# Nanobody variants against an acyl carrier protein

The target is an acyl carrier protein from Actinomycetes.

Target sequence: MNTPWDSRFEALVMRHVELGRDGGLRPDDDLLSHGLDSIAIVELVVSLEETYGIEIPDERLSQQSFTTPGVLWSVVSGLLRPETSREGVA

Starting nanobody, numbered sequentially rather than by an antibody scheme: QVQLVESGGGVVQPGRSLRLSCAASGFTGRSLHMGWYRQAPGKQRELVASIHEDDGNIYYADSVKGRFTISRDNSKNTMYLQMNSLKPEDTAVYYCAKFSLLGGDSLRLVWGQGTQVTVSS

Backbone model:
């Protein structure tokens, strides 16, 4: 799979959802229908902030932010230091 | 404008009790849940106890069941954590958090600044 995120992002998301298939996390997987409830969202936010050294502001929190891994990663990656050369989908 | 303020932390001996308070102000949306988290030195922040607003269900982490009690006084917009039989392993900064659905599909996750609880002889 050609994904914009590293294995840490994938591991954190996969702890909170049940996709019912093999093959890892895809950018368009439907997270909310696969177990990502309000408690899981808070725990995922905490884990992402600690893992990536970021603070996700309230303005970036919406139900849409947690619909798919692709959208969630865009929120996380927009808060990182400028190390975009390693996001190598090119 | 939205704010959570924790109080009630301190230094106590093992076996003693503390009661934490979390006063909420400025919230206008529908609460999804409210809860207590803690972070010990060198560890990740963990959920301790929470109240789901939709069904009133209460969750406790296994490490605190039977010792901690979460409660709420809606008239004062305040949540409490009664911590009994404290152990050194309970030493952490305790945070309250409130997760709310605002107008539309906007979410609001608010943390307090934290209150230190230290359990040592």
């Amino acid at each position: 799979m050609n994904t914009p995120w590293d294995s840490r992002f994938e591991a954190l998301v996969m702890r909170h959802v049940e996709l019912g298939r093999d093959g890892g996390l895809r950018p368009d997987d439907d997270l909310l229908s696969h177990g990502l409830d309000s408690i899981a969202i808070v725990e995922l936010v905490v884990s992402l902030e600690e893992t990536y050294g970021i603070e996700i502001p309230d303005e970036r929190l919406s139900q849409q932010s947690f619909t798919t891994p692709g959208v969630l990663w865009s929120v996380v990656s927009g808060l990182l230091r400028p190390e975009t050369s390693r996001e190598g989908v090119a | 404008q939205v704010q959570l303020v924790e109080s009630g932390g301190g230094v106590v001996q093992p076996g003693r009790s503390l009661r934490l308070s979390c006063a909420a102000s400025g919230f206008t949306g529908r609460s999804l849940h409210m809860g207590w988290y803690r972070q010990a030195p060198g560890k990740q922040r963990e959920l301790v106890a929470s109240i789901h607003e939709d069904d009133g269900n209460i969750y406790y982490a296994d490490s605190v069941k039977g010792r901690f009690t979460i409660s709420r006084d809606n008239s004062k917009n305040t949540m409490y954590l009664q911590m009994n039989s404290l152990k050194p392993e309970d030493t952490a900064v305790y945070y309250c958090a409130k997760f709310s659905l605002l107008g539309g599909d906007s979410l609001r996750l608010v943390w307090g600044q934290g209150t230190q609880v230290t359990v040592s002889s």

Nothing here rests on measurement; every structure and every effect on binding is predicted.

1. Problem: Characterise the effect of the binder replacement Phe99Leu on binding. Solution: Favourable: predicted binding improves greatly. In CDR3, Phe99 rests against the target's helical Ser38, Ile41 and Val42, and leucine keeps the contacts with Ser38 and Val42. Binder Leu32 gains a backbone hydrogen bond to target Ser38, while binder His33 loses its packing there and binder Arg108 loses its salt bridge to target Asp58. A smaller nonpolar side chain may let the binder sit more comfortably against the helix. Leu99 enters the baseline.

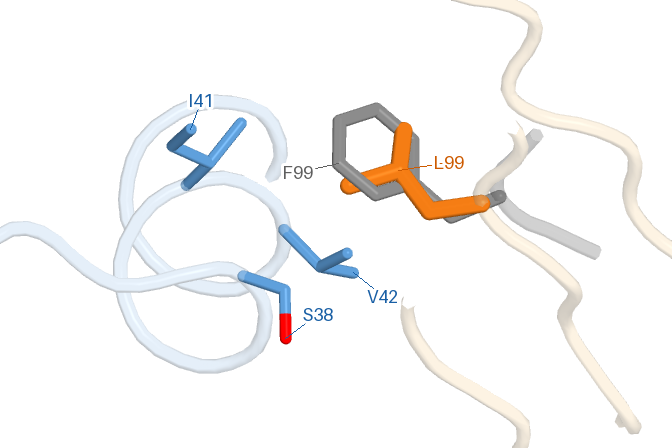
Phe99Leu beside target Ser38, Ile41 and Val42, with the old side chain gray, the new one orange and target residues blue. The close-ups each come from a single predicted structure, whose polar contacts are dashed; the text counts only contacts that most of the models share.

2. Problem: Leu107Asn: keep or toss? Solution: Toss; modelled binding worsens sharply. Leu107, in CDR3, forms a backbone-to-backbone hydrogen bond with target Leu61 and nestles against Leu61, Ser62, Gln63 and Phe66. With asparagine, the binder cannot be placed reliably. A polar amide is probably a poor partner for the target's leucine and phenylalanine.

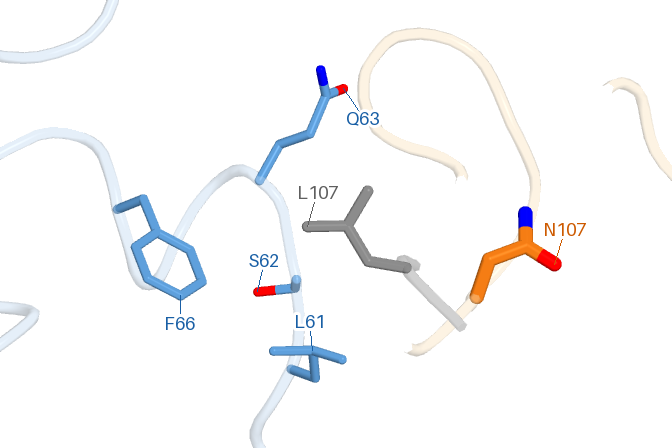
Leu107Asn laid onto the baseline pose, with target Leu61, Ser62, Gln63 and Phe66.

3. Problem: How would you describe the impact of Tyr59Gly with Ser106His? Solution: Negligible, the prediction suggests, and neither is carried forward. In CDR2, Tyr59 only grazes target Ile39, and glycine makes no lasting contact. In CDR3, Ser106 brushes target Leu61 and Ser62, and histidine extends that light touch to Asp58 and Glu59. Binder Arg45 gains a backbone hydrogen bond to target Glu50. Both replaced positions seem peripheral, although opposing effects could cancel.

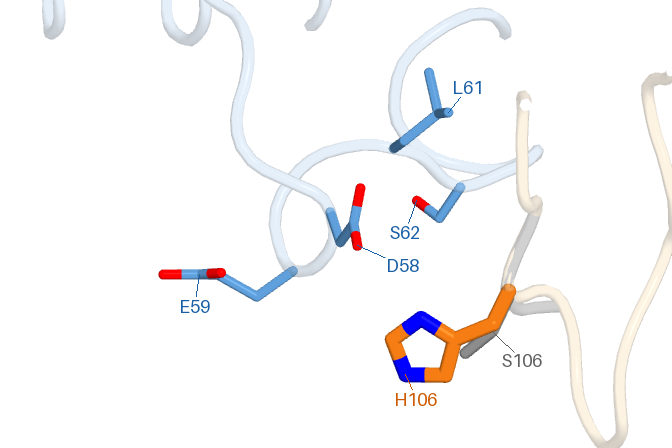
Ser106His with target Asp58, Glu59, Leu61 and Ser62.

4. Problem: What's the verdict on Ser50Arg? Solution: Unfavourable, with much weaker predicted binding. Ser50, in CDR2, hardly reaches target Ile39, whereas arginine packs against it and forms a salt bridge with target Glu43. Binder Arg45 also gains a backbone hydrogen bond to target Glu50. However, binder Leu32 trades its hydrogen bond to target Ser38 for packing, and binder Trp111 comes off target Val42. Accommodating the long arginine may disturb the interface more than a salt bridge can repay.

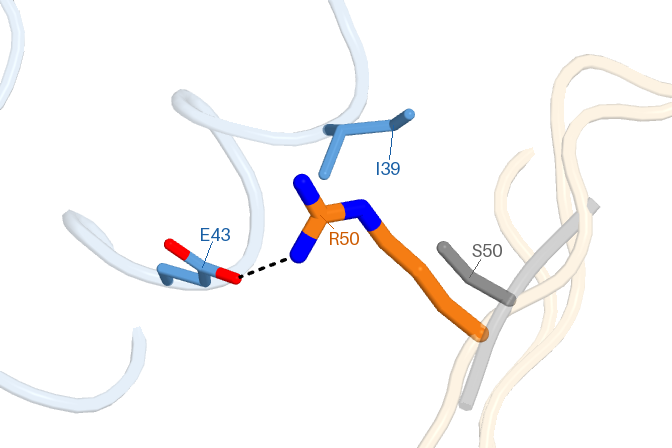
Ser50Arg with target Ile39 and Glu43.

5. Problem: Can you tell whether Ser106Thr improves or worsens binding? Solution: It worsens it, as modelled. Serine lightly touches target Leu61 and Ser62, threonine only Leu61, and the binder's framework Leu47 loses contact with target Glu43. Branching beside the backbone might suit this loop poorly, but these small changes do not clearly explain the result.

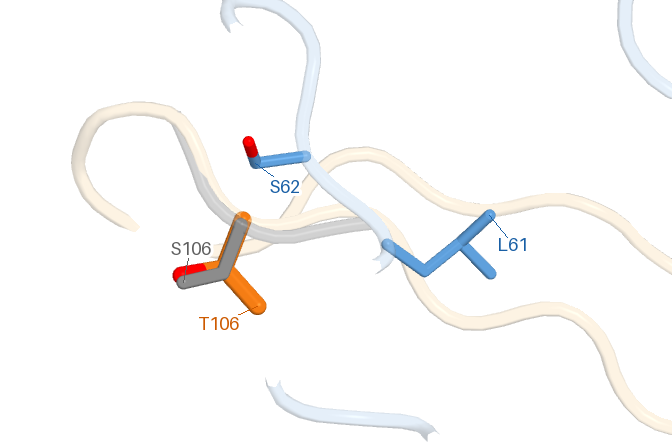
Ser106Thr with target Leu61 and Ser62.

6. Problem: Characterise the effect of Asp105His on binding. Solution: Unfavourable: computed binding suffers. Either residue at this CDR3 position pairs its backbone with that of target Gln63, so the contacts offer no explanation. Aspartate's small size or negative charge may matter.

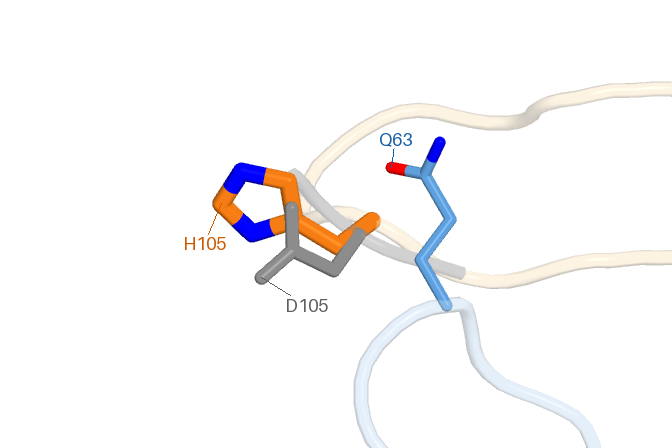
Asp105His with target Gln63.

7. Problem: Ser50Ala: keep or toss? Solution: Either; predicted binding is essentially unaffected, and the baseline retains serine. Alanine turns a glancing contact with target Ile39 into packing, while binder His33 and His52 settle against target Ser38 and Asp37, respectively. Taken with step 4, this suggests that small size matters more at position 50 than added contacts.

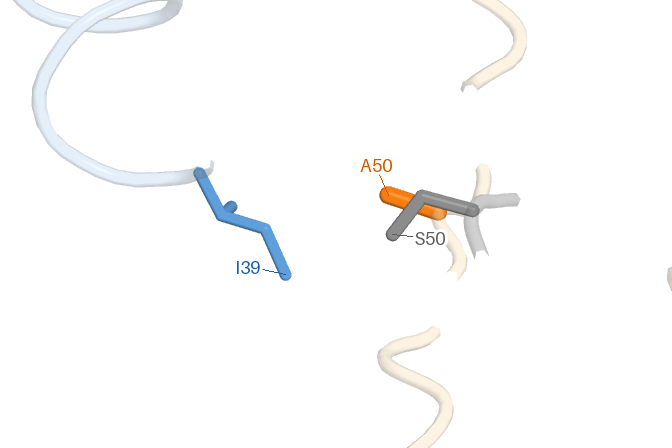
Ser50Ala with target Ile39.

8. Problem: How would you describe the impact of His33Val with His52Arg? Solution: Positive, according to the prediction. In CDR1, His33 lies against target Ile39 and Val42, whereas valine lies against Ser38. In CDR2, His52 only skims target Ser38, whereas arginine forms a salt bridge with Asp37 and leans on Ile39. The binder's framework Tyr37 also gains packing and a hydrogen bond with target Glu43. Arginine plausibly suits this spot, where an acid sits near a nonpolar side chain, but neither replacement is tested alone, so the credit belongs to the pair. Both join Leu99 in the baseline.

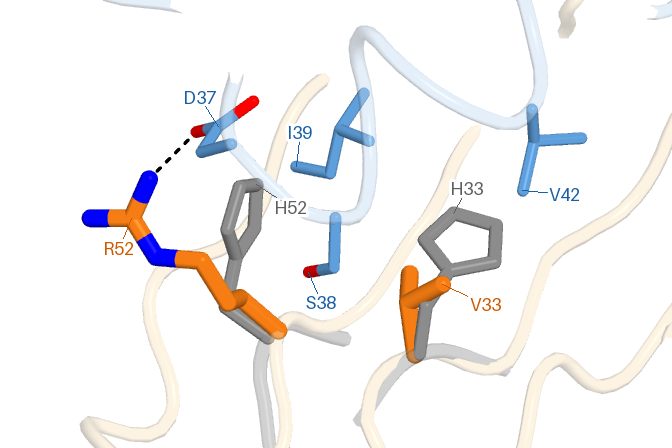
His33Val and His52Arg with target Asp37, Ser38, Ile39 and Val42.

9. Problem: What's the verdict on Leu107Ser? Solution: Unfavourable, with far weaker binding expected. Leucine covers target Leu61, Ser62, Gln63 and Phe66, while the serine variant yields no dependable model of the complex. Serine is probably too small and polar to fill that patch.

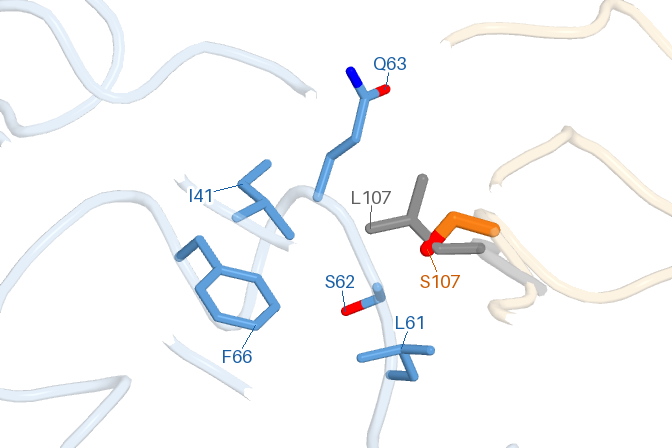
Leu107Ser laid onto the baseline pose, with target Ile41, Leu61, Ser62, Gln63 and Phe66.

10. Problem: Does Leu107Trp improve or worsen binding? Solution: It worsens it greatly in the prediction. Tryptophan still meets target Ser62, Gln63 and Phe66 and reaches Ile41, but it leaves Leu61 and hydrogen-bonds to Gln63 instead. Binder Leu109 takes over the backbone pairing with target Leu61. Binder Asp105 loses its backbone bond to target Gln63, and binder Leu101 and Leu47 lose their packing on target Gln63 and Glu43, respectively. The large ring appears to push CDR3 out of register, so hydrophobicity alone is not enough.

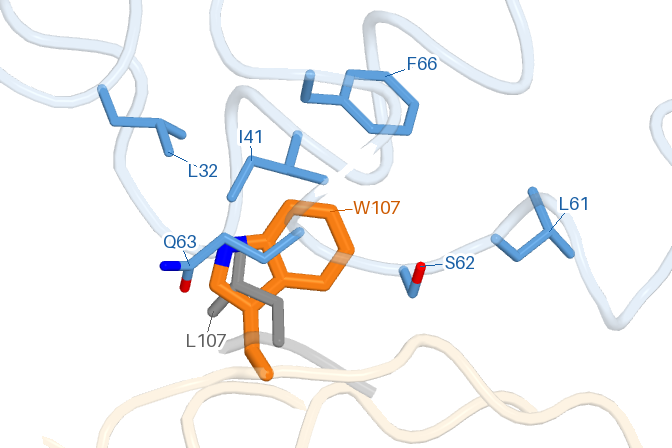
Leu107Trp, with the old binder laid onto the new pose, beside target Leu32, Ile41, Leu61, Ser62, Gln63 and Phe66.

11. Problem: Characterise the effect of Leu32Thr with Asp105Ile. Solution: Unfavourable: predicted binding suffers badly. Binder Leu32, in CDR1, merely brushes target Ser38. Binder Asp105 now packs against target Gln63 and Gln64 and hydrogen-bonds to the backbone of each. The variant has no trustworthy placement. Losing aspartate's polar side chain is a plausible cause, but the two effects cannot be separated.

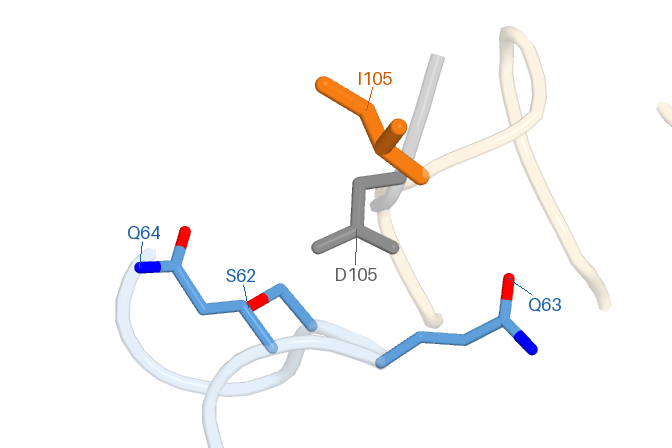
Asp105Ile with target Ser62, Gln63 and Gln64.

12. Problem: Leu107Thr: keep or toss? Solution: Toss; computed binding falls steeply. No convincing arrangement emerges to replace leucine's hold on target Leu61, Ser62, Gln63 and Phe66. Threonine has a methyl group, but probably lacks the nonpolar reach this patch needs.

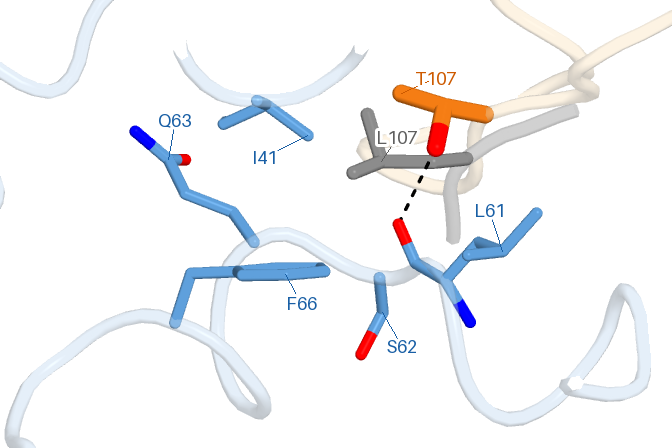
Leu107Thr with target Ile41, Leu61, Ser62, Gln63 and Phe66.

13. Problem: How would you describe the impact of Leu99Phe? Solution: Strongly negative, as modelled. In the current baseline, Leu99 fits against target Ser38, Ile41 and Val42, and restoring phenylalanine leaves the binder's position uncertain. This agrees with step 1 and suggests that the ring is too bulky or rigid for this helix face.

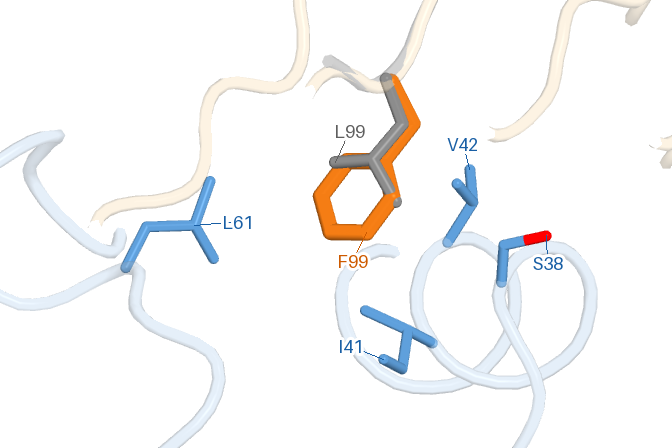
Leu99Phe laid onto the baseline pose, with target Ser38, Ile41, Val42 and Leu61.

14. Problem: What's the verdict on Asp105Glu with Leu107Met? Solution: Unfavourable, with weaker predicted binding. Glutamate preserves the hydrogen bonds to target Gln63 and Gln64 but loses aspartate's packing on them. Methionine keeps all of leucine's contacts and adds target Ile41. Similar chemistry may explain why the loss is milder than in the other steps involving position 107. Either longer, more flexible side chain could be responsible for it.

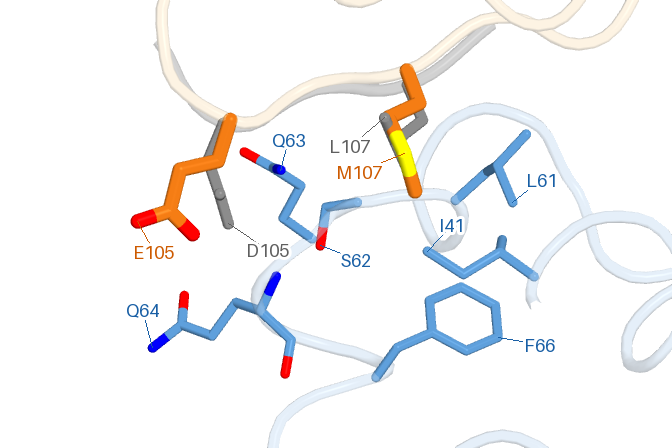
Asp105Glu and Leu107Met with target Ile41, Leu61, Ser62, Gln63, Gln64 and Phe66.

15. Problem: Can you tell whether Leu107Gln improves or worsens binding? Solution: It is predicted to worsen it severely. Where leucine holds target Leu61, Ser62, Gln63 and Phe66, glutamine gives no well-defined complex. Since it is long enough to reach the patch, polarity is the likelier obstacle.

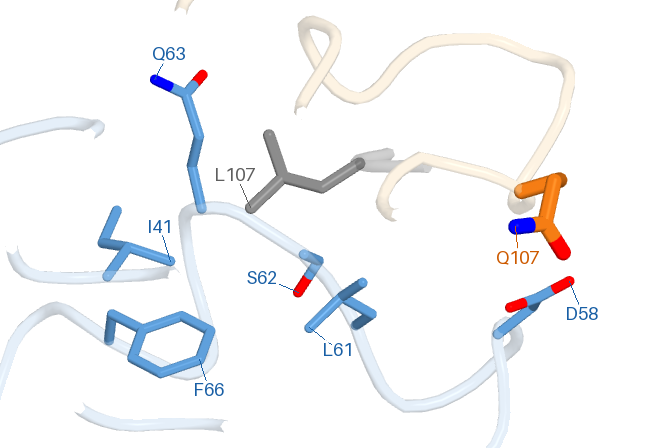
Leu107Gln laid onto the baseline pose, with target Ile41, Asp58, Leu61, Ser62, Gln63 and Phe66.

16. Problem: Characterise the effect of Ser50Thr with Leu109Phe. Solution: Unfavourable: modelled binding suffers heavily. Ser50 only grazes target Ile39, while Leu109, in CDR3, sits on the target's helical Val42 and Val45. The variant cannot be positioned with confidence. Phenylalanine may crowd the valines, though threonine could contribute too.

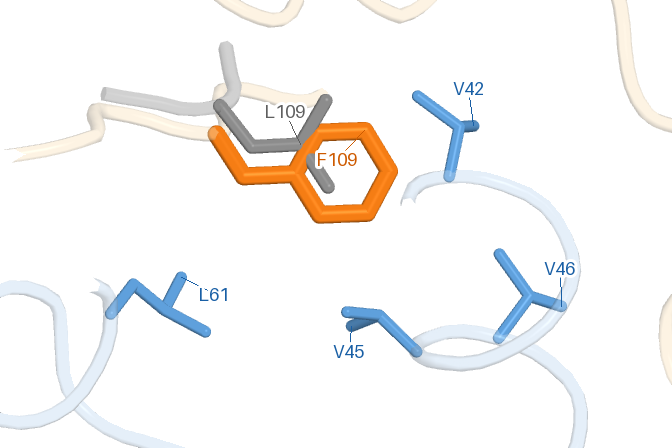
Leu109Phe with target Val42, Val45, Val46 and Leu61.

17. Problem: Leu101Ile with Leu109Phe: keep or toss? Solution: Toss; expected binding is far weaker. In the baseline, CDR3's Leu101 rests on target Gln63 and Leu109 on target Val42 and Val45, but the variant finds no reliable fit. Leu109Phe is shared with step 16, which makes it the main suspect, although it is never tested alone.

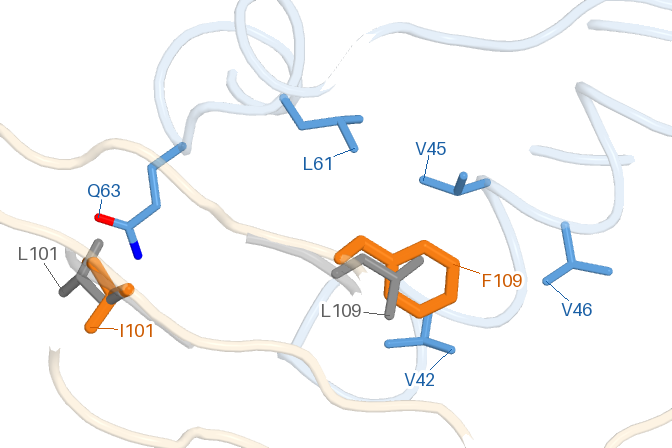
Leu101Ile and Leu109Phe with target Val42, Val45, Val46, Leu61 and Gln63.

The best design is the baseline from step 8, carrying His33Val, His52Arg and Phe99Leu. It is predicted to bind far better than the starting nanobody, and its interface is modelled with confidence.

Final sequence: QVQLVESGGGVVQPGRSLRLSCAASGFTGRSLVMGWYRQAPGKQRELVASIREDDGNIYYADSVKGRFTISRDNSKNTMYLQMNSLKPEDTAVYYCAKLSLLGGDSLRLVWGQGTQVTVSS

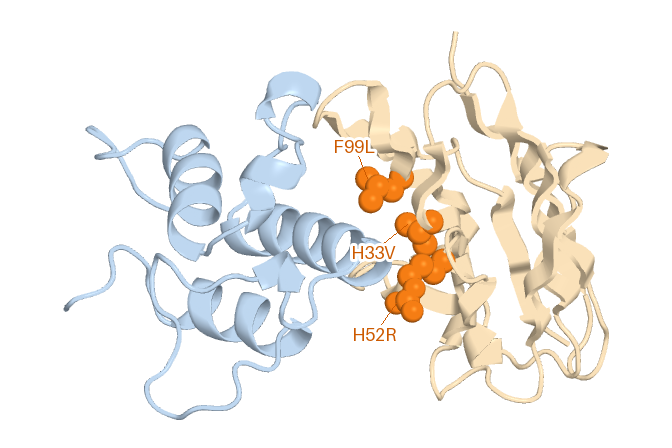
The whole final complex, with the target pale blue, the binder pale orange and the side chains that differ from the start as orange spheres.

The predictions favour a binder whose CDR3 presents medium-sized nonpolar side chains. Leu99 and Leu109 cover the target helix at Ser38, Ile41, Val42 and Val45. Leu107 fills the patch around target Leu61 and Phe66, and no variant tried there matches it. The backbones of binder Leu107 and Asp105 pair with target Leu61 and Gln63, with Leu101 packed alongside, and aspartate is the best-supported choice at 105.

Outside CDR3, the predictions favour Val33 and Arg52 together, the valine against target Ser38 and the arginine paired with target Asp37. The binder's framework Tyr37, Gln44, Leu47 and Trp111 extend the interface along the target helix from Val42 to Glu50. Binder position 50 does best with a small residue, serine or alanine.

On the binder, the predictions disfavour polar residues or tryptophan at 107, phenylalanine at 99 and probably at 109, arginine at 50, histidine at 105 and threonine at 106. A new salt bridge or hydrogen bond appears to be a poor trade when the side chain that makes it displaces existing packing or backbone pairing.